# Design review: a minibinder against thiamine S protein

Target, thiamine S protein from a Candidatus Fermentithermobacillaceae bacterium: MSENSALLVRIYGSHRRLLPEGDEARVPYVSGETVKGLLSRLNVPLDEVGALVVNGILVSQEFVLSPGDQVSIMSPVAGG

Starting binder, 87 residues: MSLFERKKLEKKLRKISKEISNLLDKAGIHELASYMNGAADQGPDYLDRLIRVAINAAKRMKLPKLEKKIKKLYKKFLKIKAKLDAN

Predicted starting complex, target first:
């Protein structure tokens, strides 16, 4: 298993307790997985997601993850 | 701190958030500006993360005047966040 067989995932906003290990967790990396796939595995509803950030960069749900990626899942702020 | 003091600090965070949102919109970074506009209401950690994304965006787009303006507002934010975190 590579040294970066995991993702570092943090959830921001009103749903930050969805992860079993609190606000921030090491989550197994799945080869070829997109951010959308990760959200599904974490049982994060798509309508409860606003900004998606990988390694400090705003990305779409179709962004393909790499081992060791730092993922921030941010609750929506739409409509203000 | 008192509820009154907390609400005043939170109002300052909203002002910072909206000011950064306006800077991003003027620079054509509209999607991030949209997220930034309401970010303060999600709490100081949420706003902290999103401001750092905005600084990185300004760097990557090679917009040094925008980057400098956002960094100045981020310094103000950090002072306010430190007060909130101390209580």

The site spanned target strands bearing Tyr12, Ala51, Val53, Ser72 and Met74, with loops at Asn55–Leu58 and Ser75–Val77. The binder faced it with helices 2 and 3. All structures and effects on binding here were computed, and are plausible estimates rather than measurements.

Each step modified the best design so far, called the parent sequence.

## Step 1: p.Gln42Met/p.Val53Tyr

In the prediction, p.Gln42Met/p.Val53Tyr appeared to compromise binding severely, leaving no reliable pose. Binder Gln42 had hydrogen-bonded to target Ser75, and binder Val53 had rested against the target's own Val53. Methionine probably forfeited the bond and tyrosine may have crowded the strand, but their effects could not be separated.

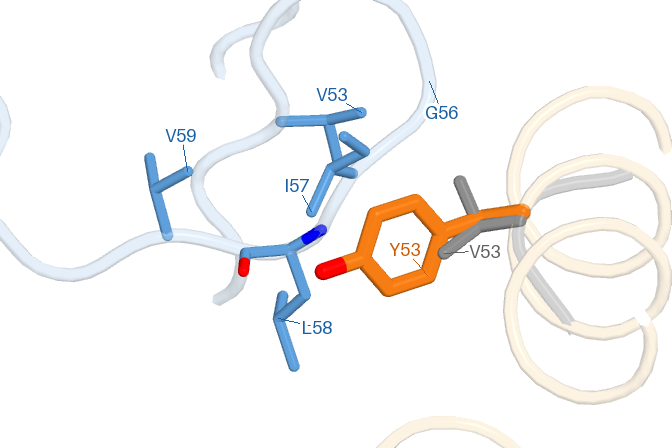
p.Val53Tyr overlaid on the parent pose near target Val53 and Leu58, with the old side chain gray, the new orange and target residues blue. Dashes in these pictures mark polar contacts in a single prediction; the text counts only contacts that most of the models share.

## Step 2: p.Leu50Phe/p.Arg60Gly

With p.Leu50Phe/p.Arg60Gly, the parent sequence was expected to remain by far the better binder. In helix 3, Leu50 had lain against target Met74 and Arg60 against target Ile57. The variant could not be placed with confidence, perhaps because the ring fitted poorly or because glycine removed packing and loosened the helix.

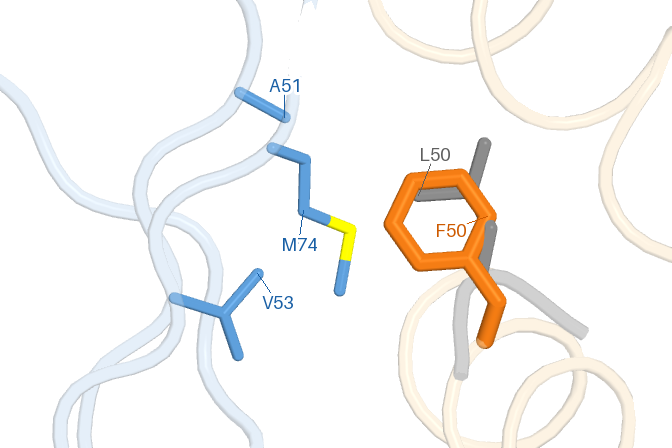
p.Leu50Phe beside target Ala51, Val53 and Met74.

## Step 3: p.Ser34Met/p.Tyr46Ser

Relative to the parent sequence, p.Ser34Met/p.Tyr46Ser greatly weakened the modelled association. Binder Ser34 had only grazed target Val77, whereas Tyr46 had covered target Tyr12, Gly13, Met74, Ser75 and Val77 and hydrogen-bonded to the Ser75 backbone. No dependable pose emerged. Losing that nonpolar cover was the likelier cause, though it was not isolated.

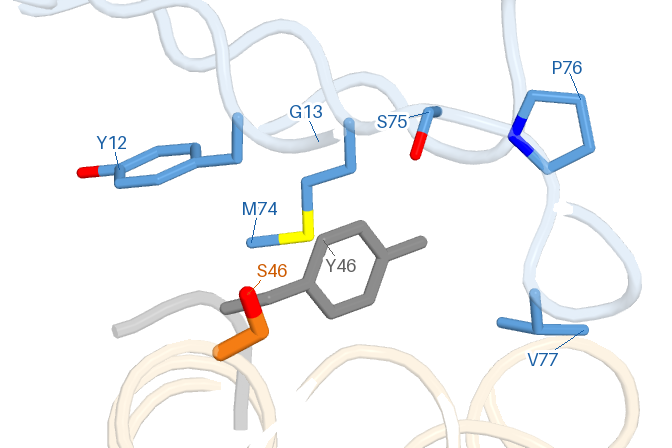
p.Tyr46Ser among target Tyr12, Gly13 and Met74–Val77.

## Step 4: p.Gln42His/p.Arg49Tyr

Predicted affinity following p.Gln42His/p.Arg49Tyr turned out much lower. Binder His42 hydrogen-bonded to the target Pro76 backbone in place of Ser75. Binder Tyr49 kept the arginine's packing on target Tyr12 and Met74 and its bond to Ser72, and added packing on Val53 and Ser72. These contacts did not explain the drop.

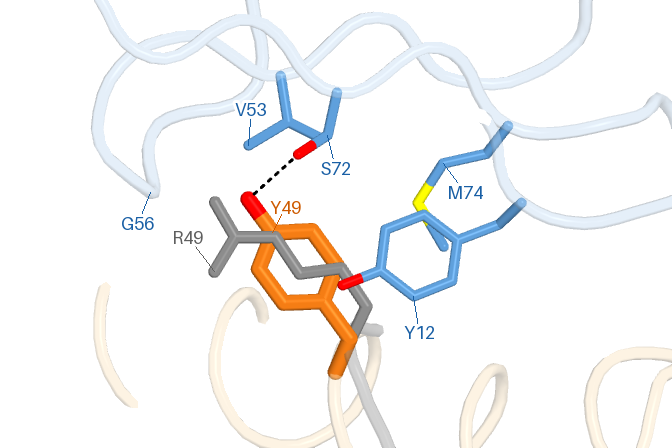
p.Arg49Tyr near target Tyr12, Val53, Ser72 and Met74.

## Step 5: p.Tyr35Phe/p.Tyr46Asp

As computed, p.Tyr35Phe/p.Tyr46Asp appeared to impair binding heavily, and the pose became uncertain. Binder Tyr35, in helix 2, had packed against target Gly50, Ala51 and Leu58 and hydrogen-bonded to the Gly50 backbone. Phenylalanine removed only its hydroxyl, while aspartate at 46 introduced a charge where a ring had met target Tyr12 and Met74, presumably the costlier change.

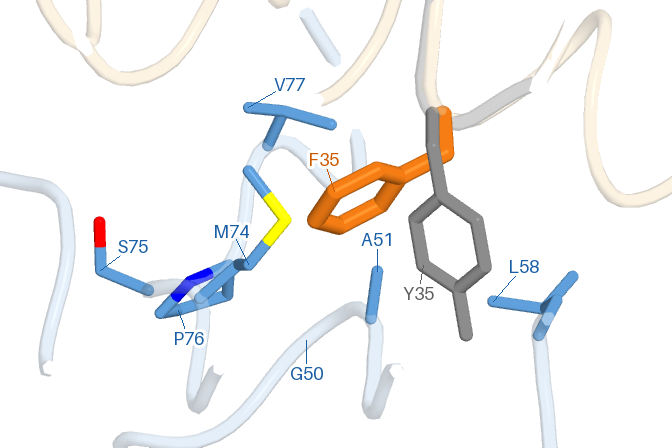
p.Tyr35Phe overlaid on the parent pose near target Gly50, Ala51 and Leu58.

## Step 6: p.Tyr46Pro

Had p.Tyr46Pro gone ahead, the parent sequence would have been much the better predicted binder. This replacement alone left no credible pose. Proline lacks a backbone amide hydrogen, so it may have distorted helix 3 as well as uncovering target Tyr12 and Met74.

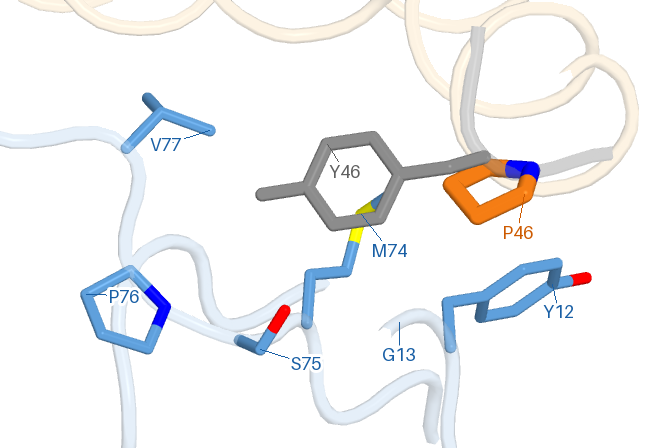
p.Tyr46Pro overlaid on the parent pose near target Tyr12 and Met74–Val77.

## Step 7: p.Leu32Phe/p.Ala39Pro

Against the parent sequence, p.Leu32Phe/p.Ala39Pro sharply weakened the predicted association, with no trustworthy placement. Binder Leu32 and Ala39 had merely brushed target Leu58 and Val77, respectively. With so little contact at stake, disruption of helix 2 by proline was plausible, although the bulkier phenylalanine could have contributed.

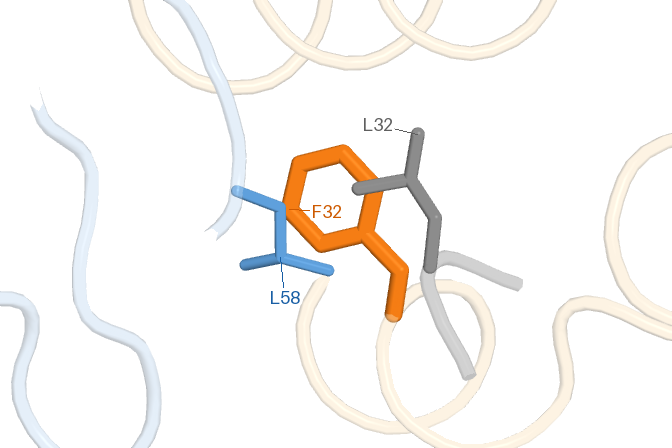
p.Leu32Phe beside target Leu58.

## Step 8: p.Asp45Leu

Modelled affinity following p.Asp45Leu turned out higher. Binder Asp45, in helix 3, had scarcely reached target Tyr12. Leucine packed against target Glu21, and binder Gln42 gained a hydrogen bond to the target Pro76 backbone. Removing a negative charge near Glu21 and adding nonpolar surface probably helped. This variant became the parent sequence.

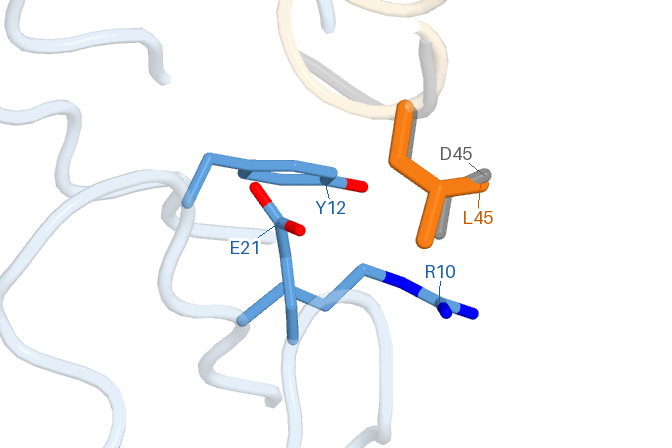
p.Asp45Leu near target Arg10, Tyr12 and Glu21.

## Step 9: p.Leu45Phe/p.Tyr46Lys

In the prediction, p.Leu45Phe/p.Tyr46Lys appeared to damage binding badly, and no firm pose was found. A ring replaced the binder leucine that had met target Glu21, and a flexible, charged chain replaced the tyrosine over target Tyr12 and Met74. Lysine plausibly suited that nonpolar patch poorly, but phenylalanine was not tested separately.

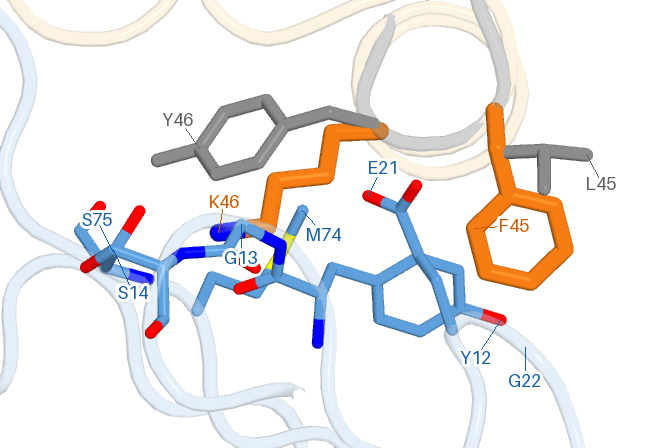
p.Leu45Phe/p.Tyr46Lys overlaid on the parent pose near target Tyr12, Glu21 and Met74.

## Step 10: p.Tyr46Ala

Faced with p.Tyr46Ala, the parent sequence remained the better computed binder by a wide margin. The variant lacked a convincing pose. Since alanine favors helices, the likely problem was a methyl group too small to cover target Tyr12 and Met74.

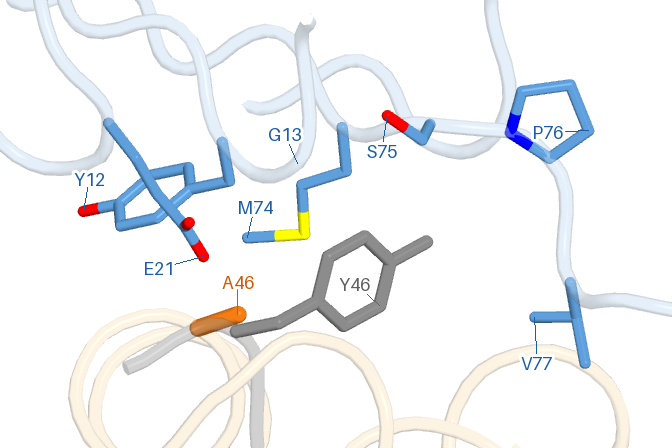
p.Tyr46Ala among target Tyr12, Gly13 and Met74–Val77.

## Step 11: p.Tyr35Trp/p.Leu50Tyr

Relative to the parent sequence, p.Tyr35Trp/p.Leu50Tyr greatly weakened the expected association, leaving the pose unresolved. Both binder side chains grew, one where Tyr35 had met target Gly50 and Ala51, the other where Leu50 had met target Met74. Either may have held the helices away from the strands.

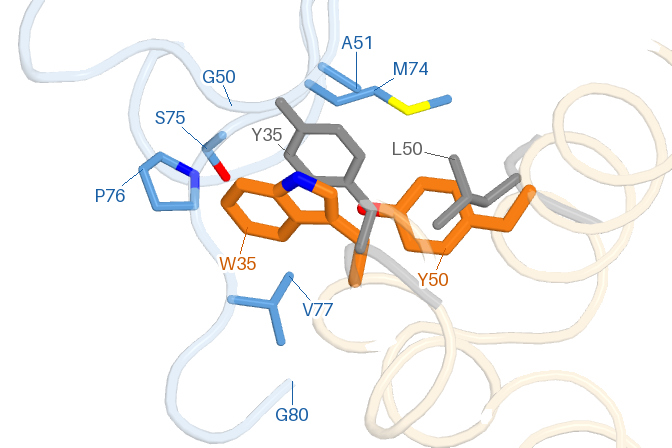
p.Tyr35Trp/p.Leu50Tyr near target Gly50, Ala51 and Met74.

## Step 12: p.Arg49Glu/p.Asp85Glu

Predicted affinity following p.Arg49Glu/p.Asp85Glu turned out higher. Binder Glu49 retained packing on target Tyr12 and Met74 and the hydrogen bond to Ser72, and now packed against Ser72 too. Binder Leu45 gained contact with target Tyr12, while Gln42 lost its bond to target Pro76.

Position 85, in helix 4, had no consistent target contact before or after. Glu49 was therefore the likelier contributor, perhaps through a closer fit at Ser72, though it was not isolated. Both replacements entered the parent sequence.

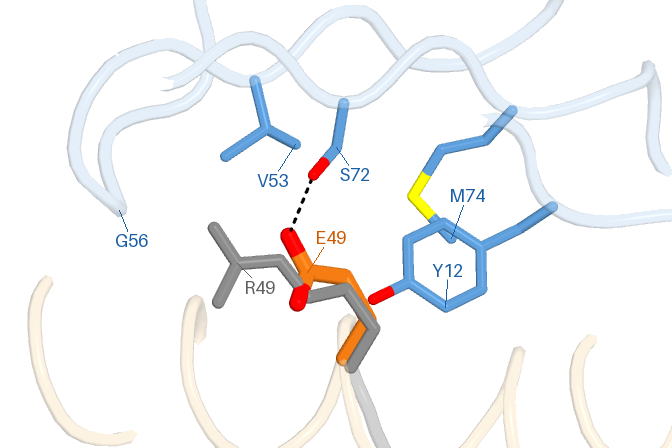
p.Arg49Glu near target Tyr12, Ser72 and Met74.

## Step 13: p.Leu45Ile

As modelled, p.Leu45Ile appeared to be neutral for binding. Binder Ile45 kept the contact with target Tyr12 but lost that with Glu21, suggesting that an uncharged aliphatic side chain mattered more than touching Glu21. Leu45 was retained.

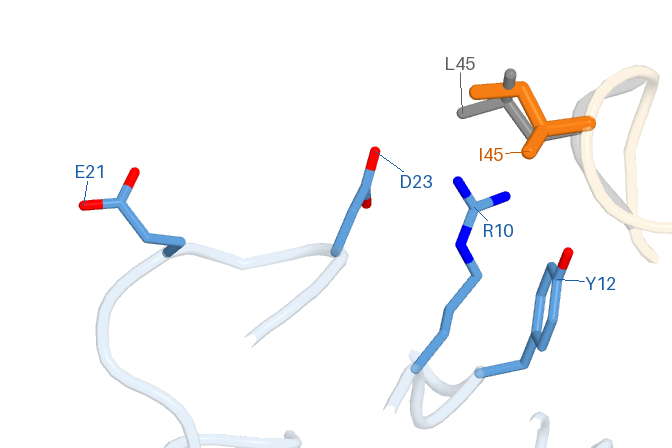
p.Leu45Ile near target Tyr12 and Glu21.

## Step 14: p.Tyr35Phe

Had p.Tyr35Phe gone ahead, the parent sequence would have been roughly matched as a predicted binder. Binder Phe35 still packed against target Gly50, Ala51 and Leu58, so the lost hydrogen bond to Gly50 seemed dispensable. This pointed to Asp46 as the trouble in step 5, albeit in a different parent sequence. Tyr35 stayed.

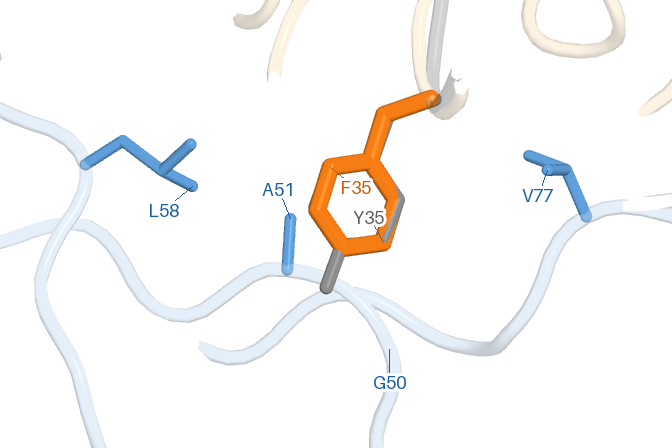
p.Tyr35Phe beside target Gly50, Ala51 and Leu58.

## Step 15: p.Tyr35Lys/p.Arg60Leu

Relative to the parent sequence, p.Tyr35Lys/p.Arg60Leu did not appreciably alter the computed association. Binder Lys35 preserved the bond to the target Gly50 backbone and packing on Ala51 and Leu58, though not on Gly50. Binder Leu60 met target Ile57 as arginine had. Hydrocarbon chains apparently sufficed for packing at both positions, but neither replacement was kept.

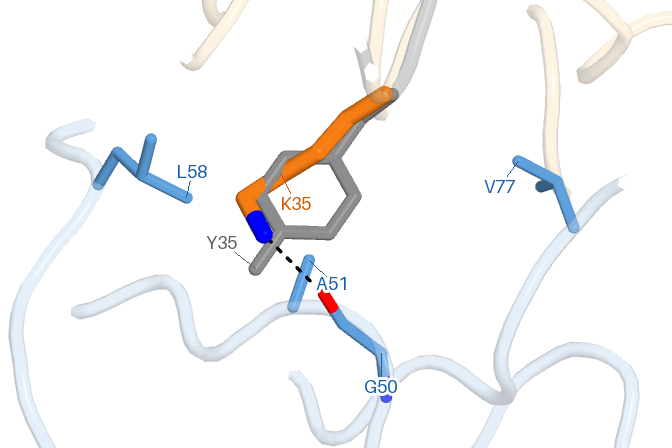
p.Tyr35Lys beside target Gly50, Ala51 and Leu58.

## Step 16: p.Leu50Ile/p.Val53Met

Expected affinity following p.Leu50Ile/p.Val53Met turned out far lower, with no secure pose. Both binder positions stayed hydrophobic, but branching changed at 50, opposite target Met74, and length at 53, opposite target Val53. Shape therefore seemed to matter at one or both.

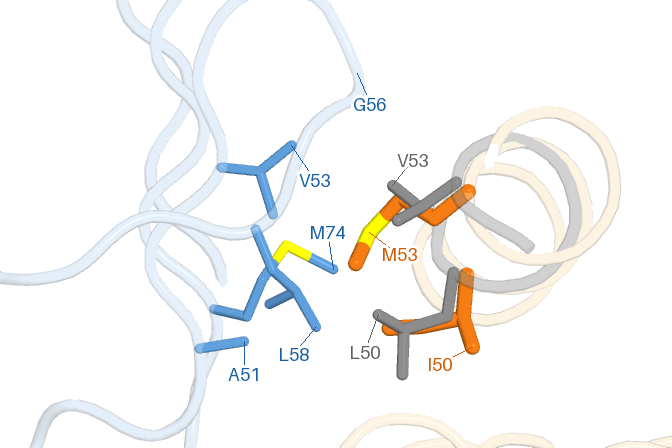
p.Leu50Ile/p.Val53Met near target Val53 and Met74.

## Step 17: p.Ala39Gly

In the prediction, p.Ala39Gly appeared to leave binding about the same. Binder Gly39 only skimmed target Val77, as alanine had, so the methyl group probably contributed little. Ala39 was kept.

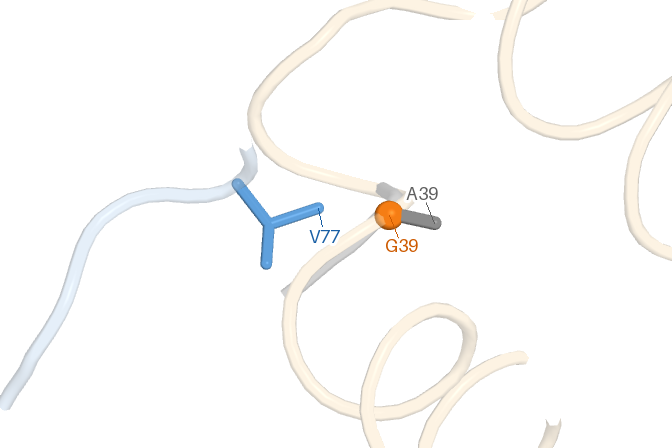
p.Ala39Gly beside target Val77.

## Step 18: p.Tyr46Val

With p.Tyr46Val, the parent sequence was approximately matched as a modelled binder. Binder Val46 kept packing on target Tyr12 and Met74 but lost Gly13, Ser75 and Val77, including the backbone bond. The binder's Tyr35 and Gln42 also lost their bonds to target Gly50 and Ser75, and Leu45 its contact with Tyr12.

The contacts did not fully explain this tolerance. Valine may have supplied enough nonpolar cover where alanine had not, or the newer parent sequence may have been more forgiving. Tyr46 was retained.

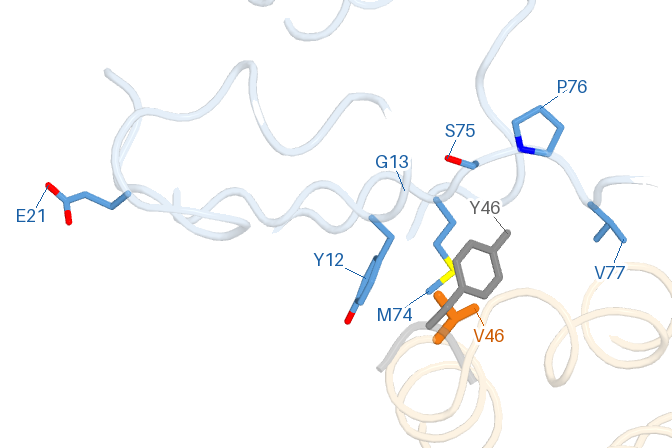
p.Tyr46Val among target Tyr12, Gly13 and Met74–Val77.

## The resulting design

The best design came from step 12 and carried p.Asp45Leu/p.Arg49Glu/p.Asp85Glu. It was predicted to bind far better than the starting design, with a confidently modelled interface.

Final binder: MSLFERKKLEKKLRKISKEISNLLDKAGIHELASYMNGAADQGPLYLDELIRVAINAAKRMKLPKLEKKIKKLYKKFLKIKAKLEAN

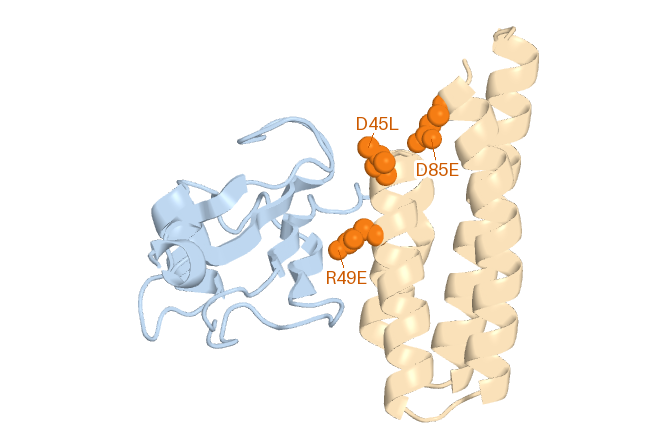
The final complex, with the target pale blue, the binder pale orange and side chains differing from the start as orange spheres.

## What the target wanted from a binder

The predictions favored nonpolar cover of target Tyr12, Met74 and Val53 by helix 3. Binder position 46 suited tyrosine or valine, whereas alanine and proline fared badly alone, as did serine, aspartate and lysine in pairs. Leu50 and Val53 seemed best preserved: every variant altering either lost its pose, although each carried two replacements.

Beside that core, the predictions favored leucine or isoleucine at binder position 45, with aspartate best avoided near target Glu21. The best design had glutamate at 49, bonded to target Ser72. Binder Gln42 and Asn56 added hydrogen bonds to target Ser75 and the Gly56 backbone.

The edges looked more permissive. Binder position 35 accepted tyrosine, phenylalanine or lysine against target Ala51 and Leu58, with Glu31 and Leu32 also resting on Leu58. Position 60 accepted arginine or leucine against target Ile57. The predictions argued against helix prolines and extra bulk at 50 or 53. Binder Arg52 remained close to target Arg10, a possible repulsion that no step tested.